A binder for this site on the DUF4426 domain-containing protein from Gammaproteobacteria has to deal with two kinds of chemistry. The surface, made of strands, loops and a little helix, mixes hydrophobic side chains with polar ones such as asparagine and serine. Burying the former is generally rewarded, while burying the latter costs energy unless new hydrogen bonds replace those made with water.

Target sequence: MALPAFAGGSINSGNYVLHYSAVNSLQIPQAVADSNGIDRAGDTAIVMITLQKPTSDAPLNAVPADVTGSARSLMGERKTLSFKRVENAGSVYALAPVAIEDEQTLTFDLNVRAADGRATIPVQFNQTFYTR

Starting nanobody: EVQLVESGGGLVQPGGSLRLSCTASGMISNIIAMGWYRQAPGNQRELAATILNNGNTVYADSVKGRFTISRDKNTVYLQMNSLKPEDTAVYYCHLHLKAGIFSFANYWGQGTQVTVSS

The predicted pose of the binder on its target:
Amino acid sequence: MALPAFAGGSINSGNYVLHYSAVNSLQIPQAVADSNGIDRAGDTAIVMITLQKPTSDAPLNAVPADVTGSARSLMGERKTLSFKRVENAGSVYALAPVAIEDEQTLTFDLNVRAADGRATIPVQFNQTFYTR
Amino acid sequence: EVQLVESGGGLVQPGGSLRLSCTASGMISNIIAMGWYRQAPGNQRELAATILNNGNTVYADSVKGRFTISRDKNTVYLQMNSLKPEDTAVYYCHLHLKAGIFSFANYWGQGTQVTVSS
Repeated sequence: MALPAFAGGSINSGNYVLHYSAVNSLQIPQAVADSNGIDRAGDTAIVMITLQKPTSDAPLNAVPADVTGSARSLMGERKTLSFKRVENAGSVYALAPVAIEDEQTLTFDLNVRAADGRATIPVQFNQTFYTR
Repeated sequence: EVQLVESGGGLVQPGGSLRLSCTASGMISNIIAMGWYRQAPGNQRELAATILNNGNTVYADSVKGRFTISRDKNTVYLQMNSLKPEDTAVYYCHLHLKAGIFSFANYWGQGTQVTVSS
């Protein structure tokens, strides 16, 4: 039995640390969803990207990023993702909803462009989703 | 709860060496980075060195080639060679964790004084 899990990982590219995750939107607490403009639904997952780098005056700080890309099914159907930038209390995220079906595996193909113009980071990962 | 315990600071002559260590204890998971920041009197805290969970290192330009950061599990080390008076500062251990889907946690040590006097 697959457990609902914090799905994600990290990629290091040069000085950047990129965090990615994809979770069923119902696993996001309502207050967090409201604060970030997320509509929680059993058939909707949220893909999240956070980009950080060390700075001369602070710990790893969020770096705004533009994210483009798509999700594709095992059968090859491709859905273009629409990322929005969300800022909250000094944190910056890129979030995109994606429709999911129970036990569906999606592969995410993303390009993350740092707002300072110094990096474009390709990201690929897969995730199996459950709506129940 | 997480605690950071630093050691290794002190007084040293220019050209000398010191090794700082910092151990994180408590419930430690999802480490993103461990590192050292420093603050001289009258200045803002600034990065000296950090090591990412994949082993990649980032150094301030002012310390490259002289400082080496390394990590063994929950302990981070900073080997400081060829020390200069401008390295005089309080050195703070830093731990960066992923605490949740939308949250990160930063922990700081109490600091250890490094003094390089000519």

Every structure and binding outcome described here is computed rather than measured. Residues are numbered sequentially along each chain, not by an antibody scheme. Each trial makes its swaps in the running best, which at first is the starting nanobody.

## Trial 1: A105E

Binder A105, in CDR3, has no consistent contact with the target. Swapping it for glutamate leaves predicted affinity about the same, so alanine stays. E105 finds no partner either, which probably explains why the added charge is tolerated. Elsewhere, binder K98 picks up a contact with target H19.

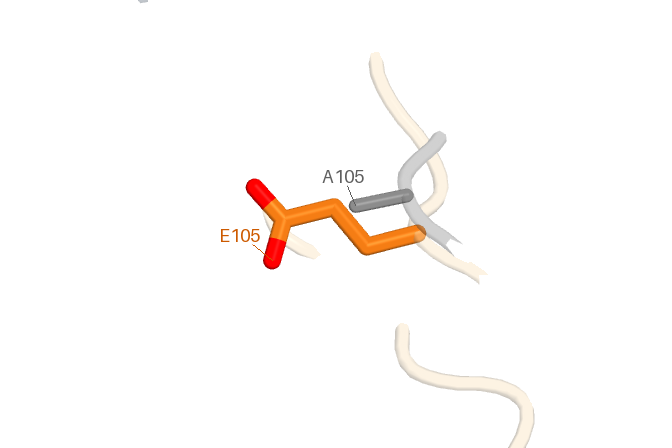
The A105E swap, with the old side chain gray and the new one orange; target residues, blue in close-ups, are too distant to appear here. In every panel, a dashed line is a polar contact in that particular model; only those that persist from model to model count as bonds in the text.

## Trial 2: V58F

V58F enlarges a CDR2 side chain that rests against target N15 and P54. The swap is computed to be neutral and is not kept. Phenylalanine meets the same two residues, while binder L47 loses its packing against target S56. The extra bulk seems to find nothing more to cover.

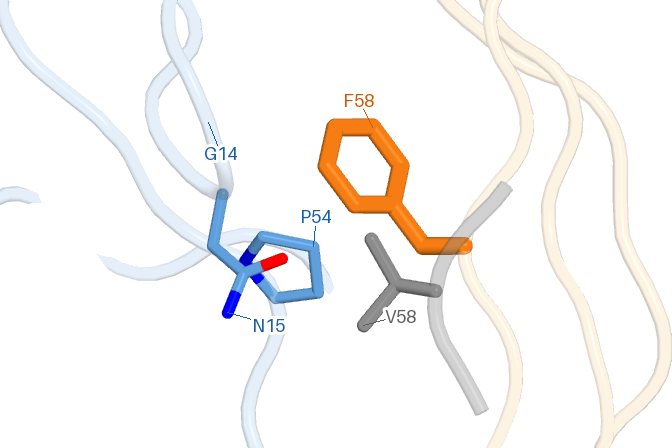
V58F beside target G14, N15 and P54.

## Trial 3: F102M

In CDR3, F102 sits in a hydrophobic patch of target I28, V32, I38, M48, Y93 and L95, and has a backbone hydrogen bond to Y93. With methionine in its place, predicted affinity rises, giving a new running best.

M102 gives up target I38 and L95, retains the other contacts and adds a backbone hydrogen bond to target N88. Binder N53 also gains a hydrogen bond to target N12, and binder F104 reaches target S91. A flexible, unbranched side chain may let the loop settle better than a rigid ring does, even though it touches less of the patch.

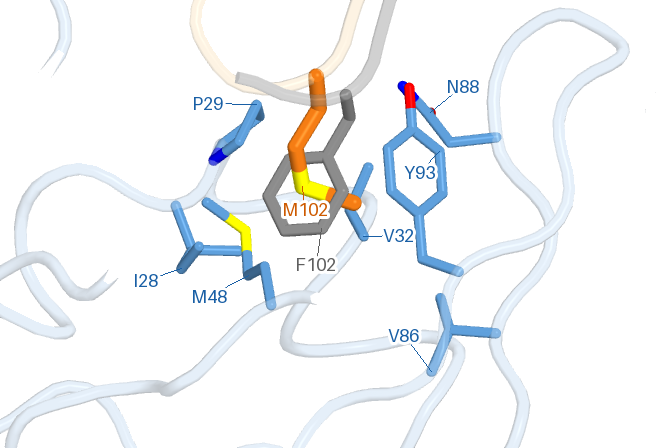
F102M among target I28, V32, M48, N88 and Y93.

## Trial 4: S103A and F104L

These swaps shrink two CDR3 neighbors: S103, which only grazes target Y93, and F104, which lies across target H19, T50, Q52, S91 and Y93. Predicted affinity falls steeply, and both swaps are dropped.

The variant cannot be placed reliably on the target, so its contacts are unknown. Loss of the broad, flat ring over the target's strands is the likelier cause, although the two swaps are not tested separately.

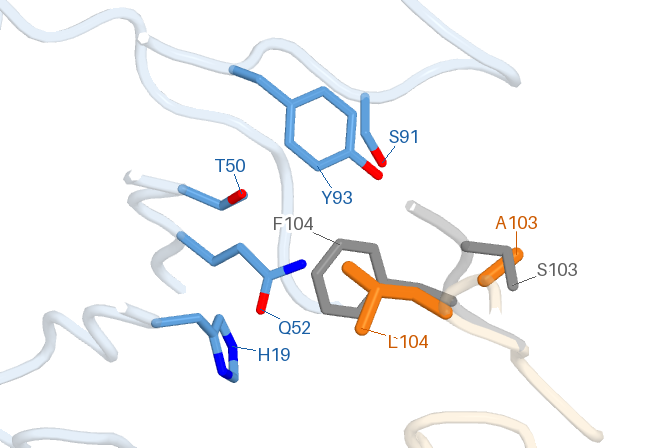
S103A and F104L overlaid on the earlier design's pose, with target H19, T50, Q52, S91 and Y93.

## Trial 5: N53T and N54G

In CDR2, N53 hydrogen-bonds to target S10 and N12, while N54 both bonds to and leans on N12. Replacing them with threonine and glycine is computed to be favorable, and the pair enters the running best.

T53 only brushes S10 and N12, but G54 bonds to N12 through its backbone. Binder N56 now packs against N12 too, and binder H96 gains a hydrogen bond to target Q52. A small rearrangement may repay the lost side-chain bonds, though neither swap can be credited alone.

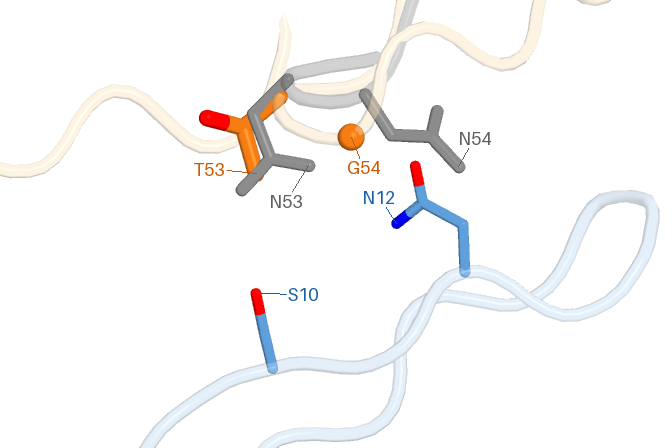
N53T and N54G next to target S10 and N12.

## Trial 6: I101L

CDR3 residue I101 touches target V23, Q27 and M48, and the swap to leucine moves its branch one carbon farther from the backbone. Predicted affinity rises, and L101 is carried forward. Its partners are unchanged, so the contacts do not explain the gain. Leucine's shape may simply suit this largely hydrophobic spot better.

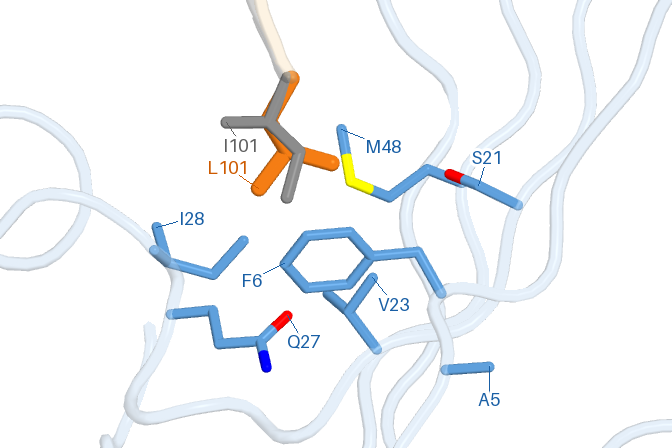
I101L with nearby target residues, including F6, V23, Q27 and M48.

## Trial 7: G54R and N56R

Arginine replaces two CDR2 residues: G54, whose backbone bonds to target N12, and N56, which bonds to the backbone of target G14. The combination is computed to be strongly unfavorable, and the running best stands.

No dependable model of the complex emerges. This stretch of target is polar but uncharged, so two long, positive side chains may disrupt its hydrogen bonds to the binder without gaining a salt bridge. Either swap, or both, could be responsible.

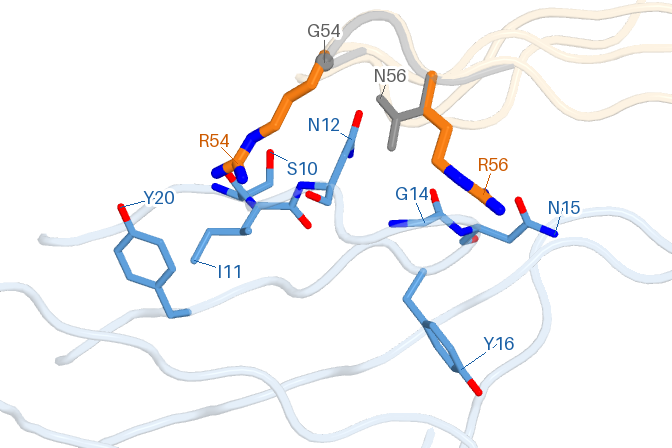
G54R and N56R superimposed on the earlier pose, near target S10, I11, N12, G14 and N15.

## Trial 8: I32V

I32V trims one carbon from a CDR1 side chain in contact with target V17, H19 and L60. The swap is computed to be favorable and joins the running best. Valine keeps all of these partners, leaving no obvious explanation in the contacts. Perhaps the shorter side chain fits with less crowding.

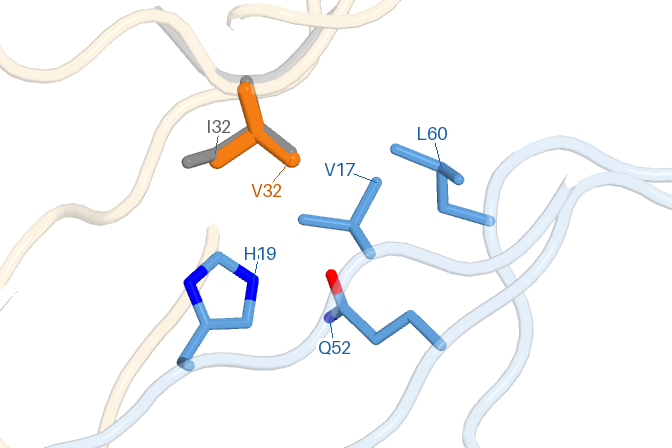
I32V facing target V17, H19, Q52 and L60.

## Trial 9: N30T

Also in CDR1, N30 makes only glancing contact with target F6. When it becomes threonine, predicted affinity falls, so asparagine is retained.

T30 has no lasting contact with the target, but losing so faint an interaction is a thin explanation. Threonine branches close to the backbone and may favor a different loop shape.

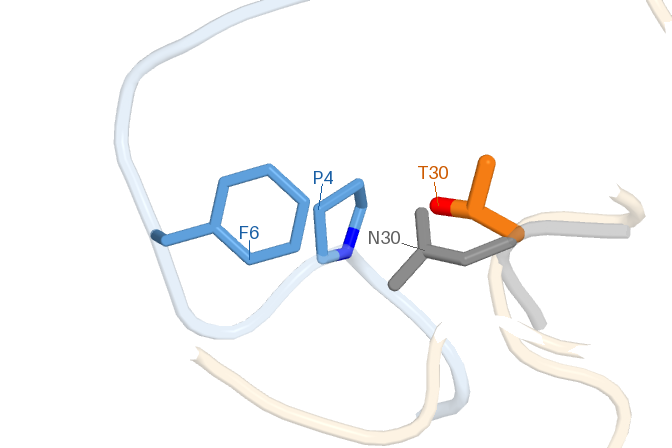
N30T near target P4 and F6.

## Trial 10: G55Q and F104N

G55Q alters a CDR2 glycine whose backbone bonds to target N12. F104N removes the CDR3 ring covering target H19, T50, Q52, S91 and Y93. Predicted affinity falls sharply, and neither swap is kept.

The binding geometry is too uncertain to give contacts. A small amide is probably a poor substitute for the ring, which would agree with trial 4. Glutamine could also strain a turn that relies on glycine's flexibility.

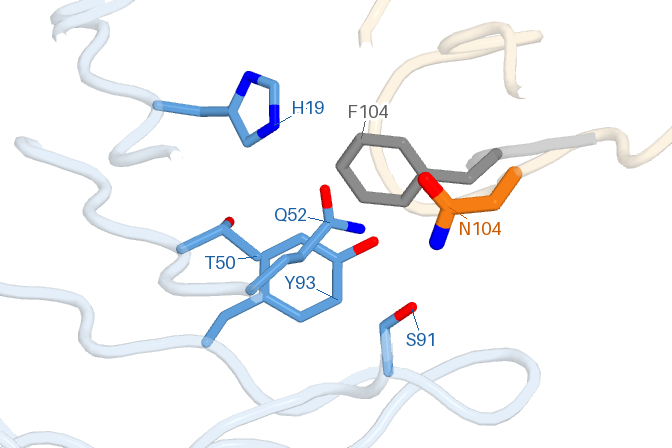
F104N laid onto the earlier pose, with target H19, T50, Q52, S91 and Y93.

## Trial 11: T50I

The binder's T50, in CDR2, lies against target P54. Isoleucine here leaves predicted affinity essentially unchanged, and threonine remains. I50 still touches P54, while binder L101 loses contact with target Q27. The proline apparently accepts either side chain, with no clear reward for added hydrophobicity.

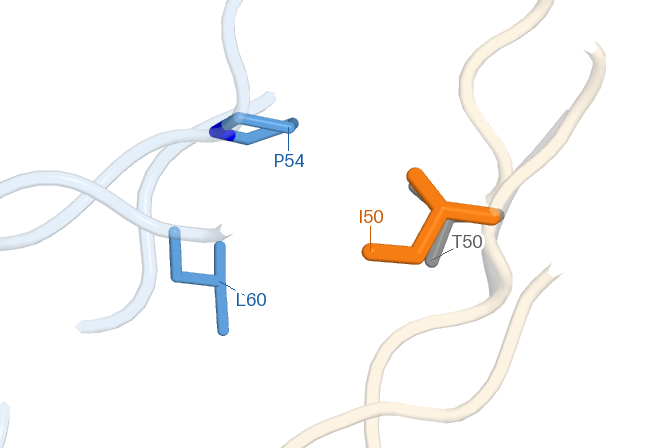
T50I alongside target P54 and L60.

## Trial 12: G54Y and V58E

Within CDR2, tyrosine replaces G54, a backbone partner of target N12, and glutamate replaces V58, which touches target N15 and P54. Together they are computed to be highly unfavorable and are discarded.

Without a trustworthy pose, the cause stays open. The rigid ring may fit badly at position 54, or a charge at position 58 may be costly to bury against proline.

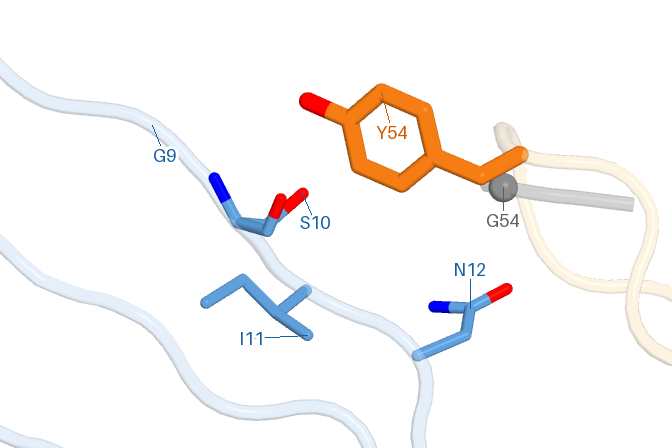
G54Y placed on the earlier pose, beside target G9, S10, I11 and N12.

## Trial 13: L52F

L52 nestles against target N12, N15 and V17, and this swap puts an aromatic ring at that CDR2 position. Predicted affinity falls by a wide margin, so leucine stays.

F52 keeps those partners and adds target Y16, P54 and L60. However, binder T50 loses target P54, and binder F104 loses target S91. The ring plausibly wedges into a space suited to leucine and displaces other parts of the interface. Touching more residues need not mean fitting better.

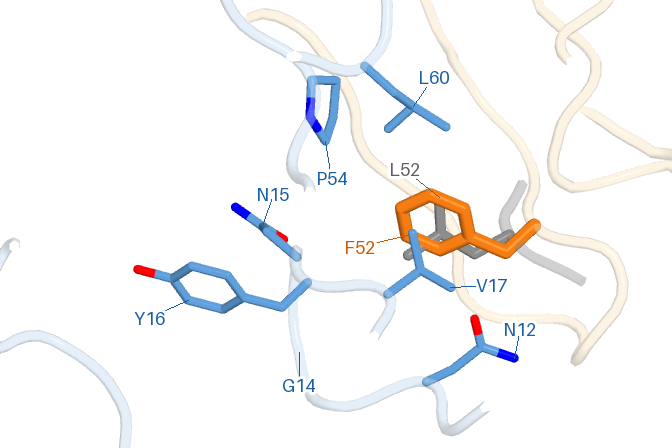
L52F surrounded by target N12, N15, Y16, V17, P54 and L60.

## Trial 14: L101I and M102F

These swaps restore the starting CDR3. Beforehand, L101 touches target V23, Q27 and M48, while M102 touches target V32, M48, N88 and Y93 and makes backbone hydrogen bonds to the last two. The reversal is computed to be unfavorable and is not adopted.

I101 trades target Q27 for L3. F102 reaches target N36 but loses both packing and hydrogen bonding with N88, and binder F104 slips away from target S91. This agrees with trials 3 and 6, and suggests again that methionine helps the backbone reach N88.

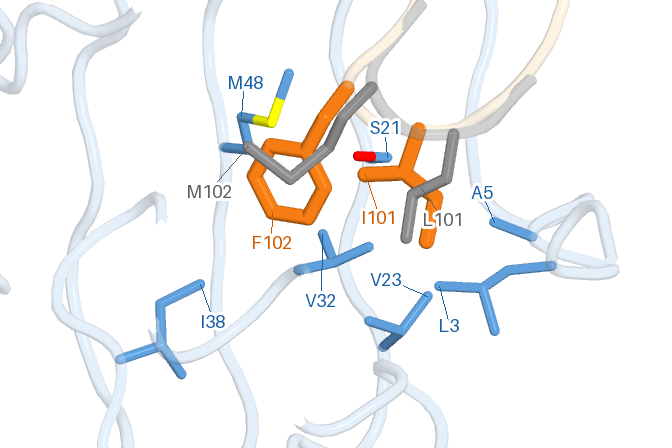
L101I and M102F with target L3, V23, V32, I38 and M48.

## Trial 15: T53N and G54L

In CDR2, T53 lightly touches target S10 and N12, and G54 offers N12 a backbone hydrogen bond. With asparagine and leucine at these positions, predicted affinity rises, and the variant becomes the running best.

N53 recovers its hydrogen bonds to S10 and N12. L54 preserves the backbone bond and adds packing against target I11 and N12. Either swap or both may contribute. Position 54 evidently has room for a side chain, so loss of glycine alone is unlikely to explain trials 7 and 12.

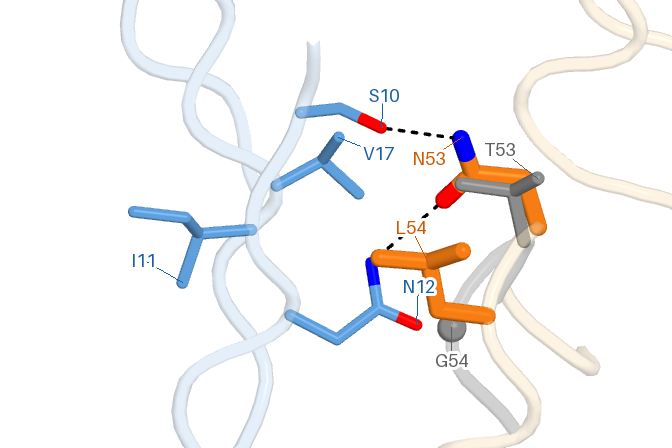
T53N and G54L against target S10, I11, N12 and V17.

## What the predictions favor

The best design overall comes from trial 15, with predicted affinity far above the start and a confidently modelled interface. It carries I32V, N54L, I101L and F102M, with position 53 back at asparagine.

Final nanobody: EVQLVESGGGLVQPGGSLRLSCTASGMISNIVAMGWYRQAPGNQRELAATILNLGNTVYADSVKGRFTISRDKNTVYLQMNSLKPEDTAVYYCHLHLKAGLMSFANYWGQGTQVTVSS

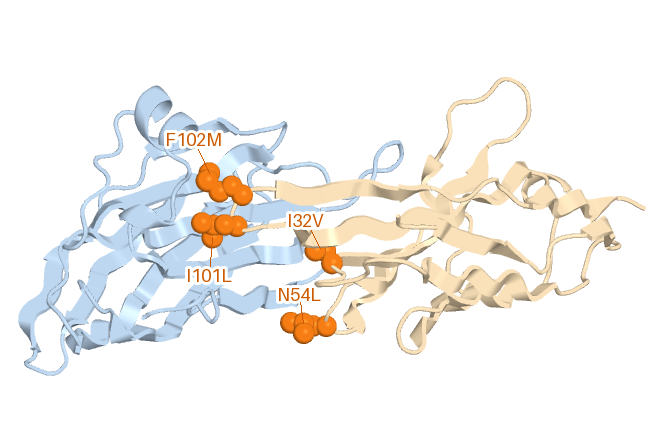
The final complex, with the target pale blue, the binder pale orange and side chains that differ from the start as orange spheres.

In CDR3, the predictions favor hydrophobic side chains of particular shapes: leucine at 101 against target V23 and M48, and methionine at 102 with backbone bonds to target N88 and Y93. The ring of binder F104 appears worth preserving, although it is only ever replaced alongside another swap.

In CDR2, they favor hydrogen bonds from binder residues 53 to 56 around target N12, supported by leucines at 52 and 54. In CDR1, valine is preferred to isoleucine at 32, and asparagine to threonine at 30. Binder Y37, L47, H94, N106 and W108 meet the target loop from S56 to P59, but no trial tests them.

The predictions give no reward for glutamate at binder position 105 or for larger hydrophobic residues at 50 and 58. They argue against phenylalanine at 52, paired arginines at 54 and 56, and tyrosine at 54 combined with glutamate at 58. Overall, they favor well-fitting nonpolar side chains that leave the binder's backbone free to make its hydrogen bonds.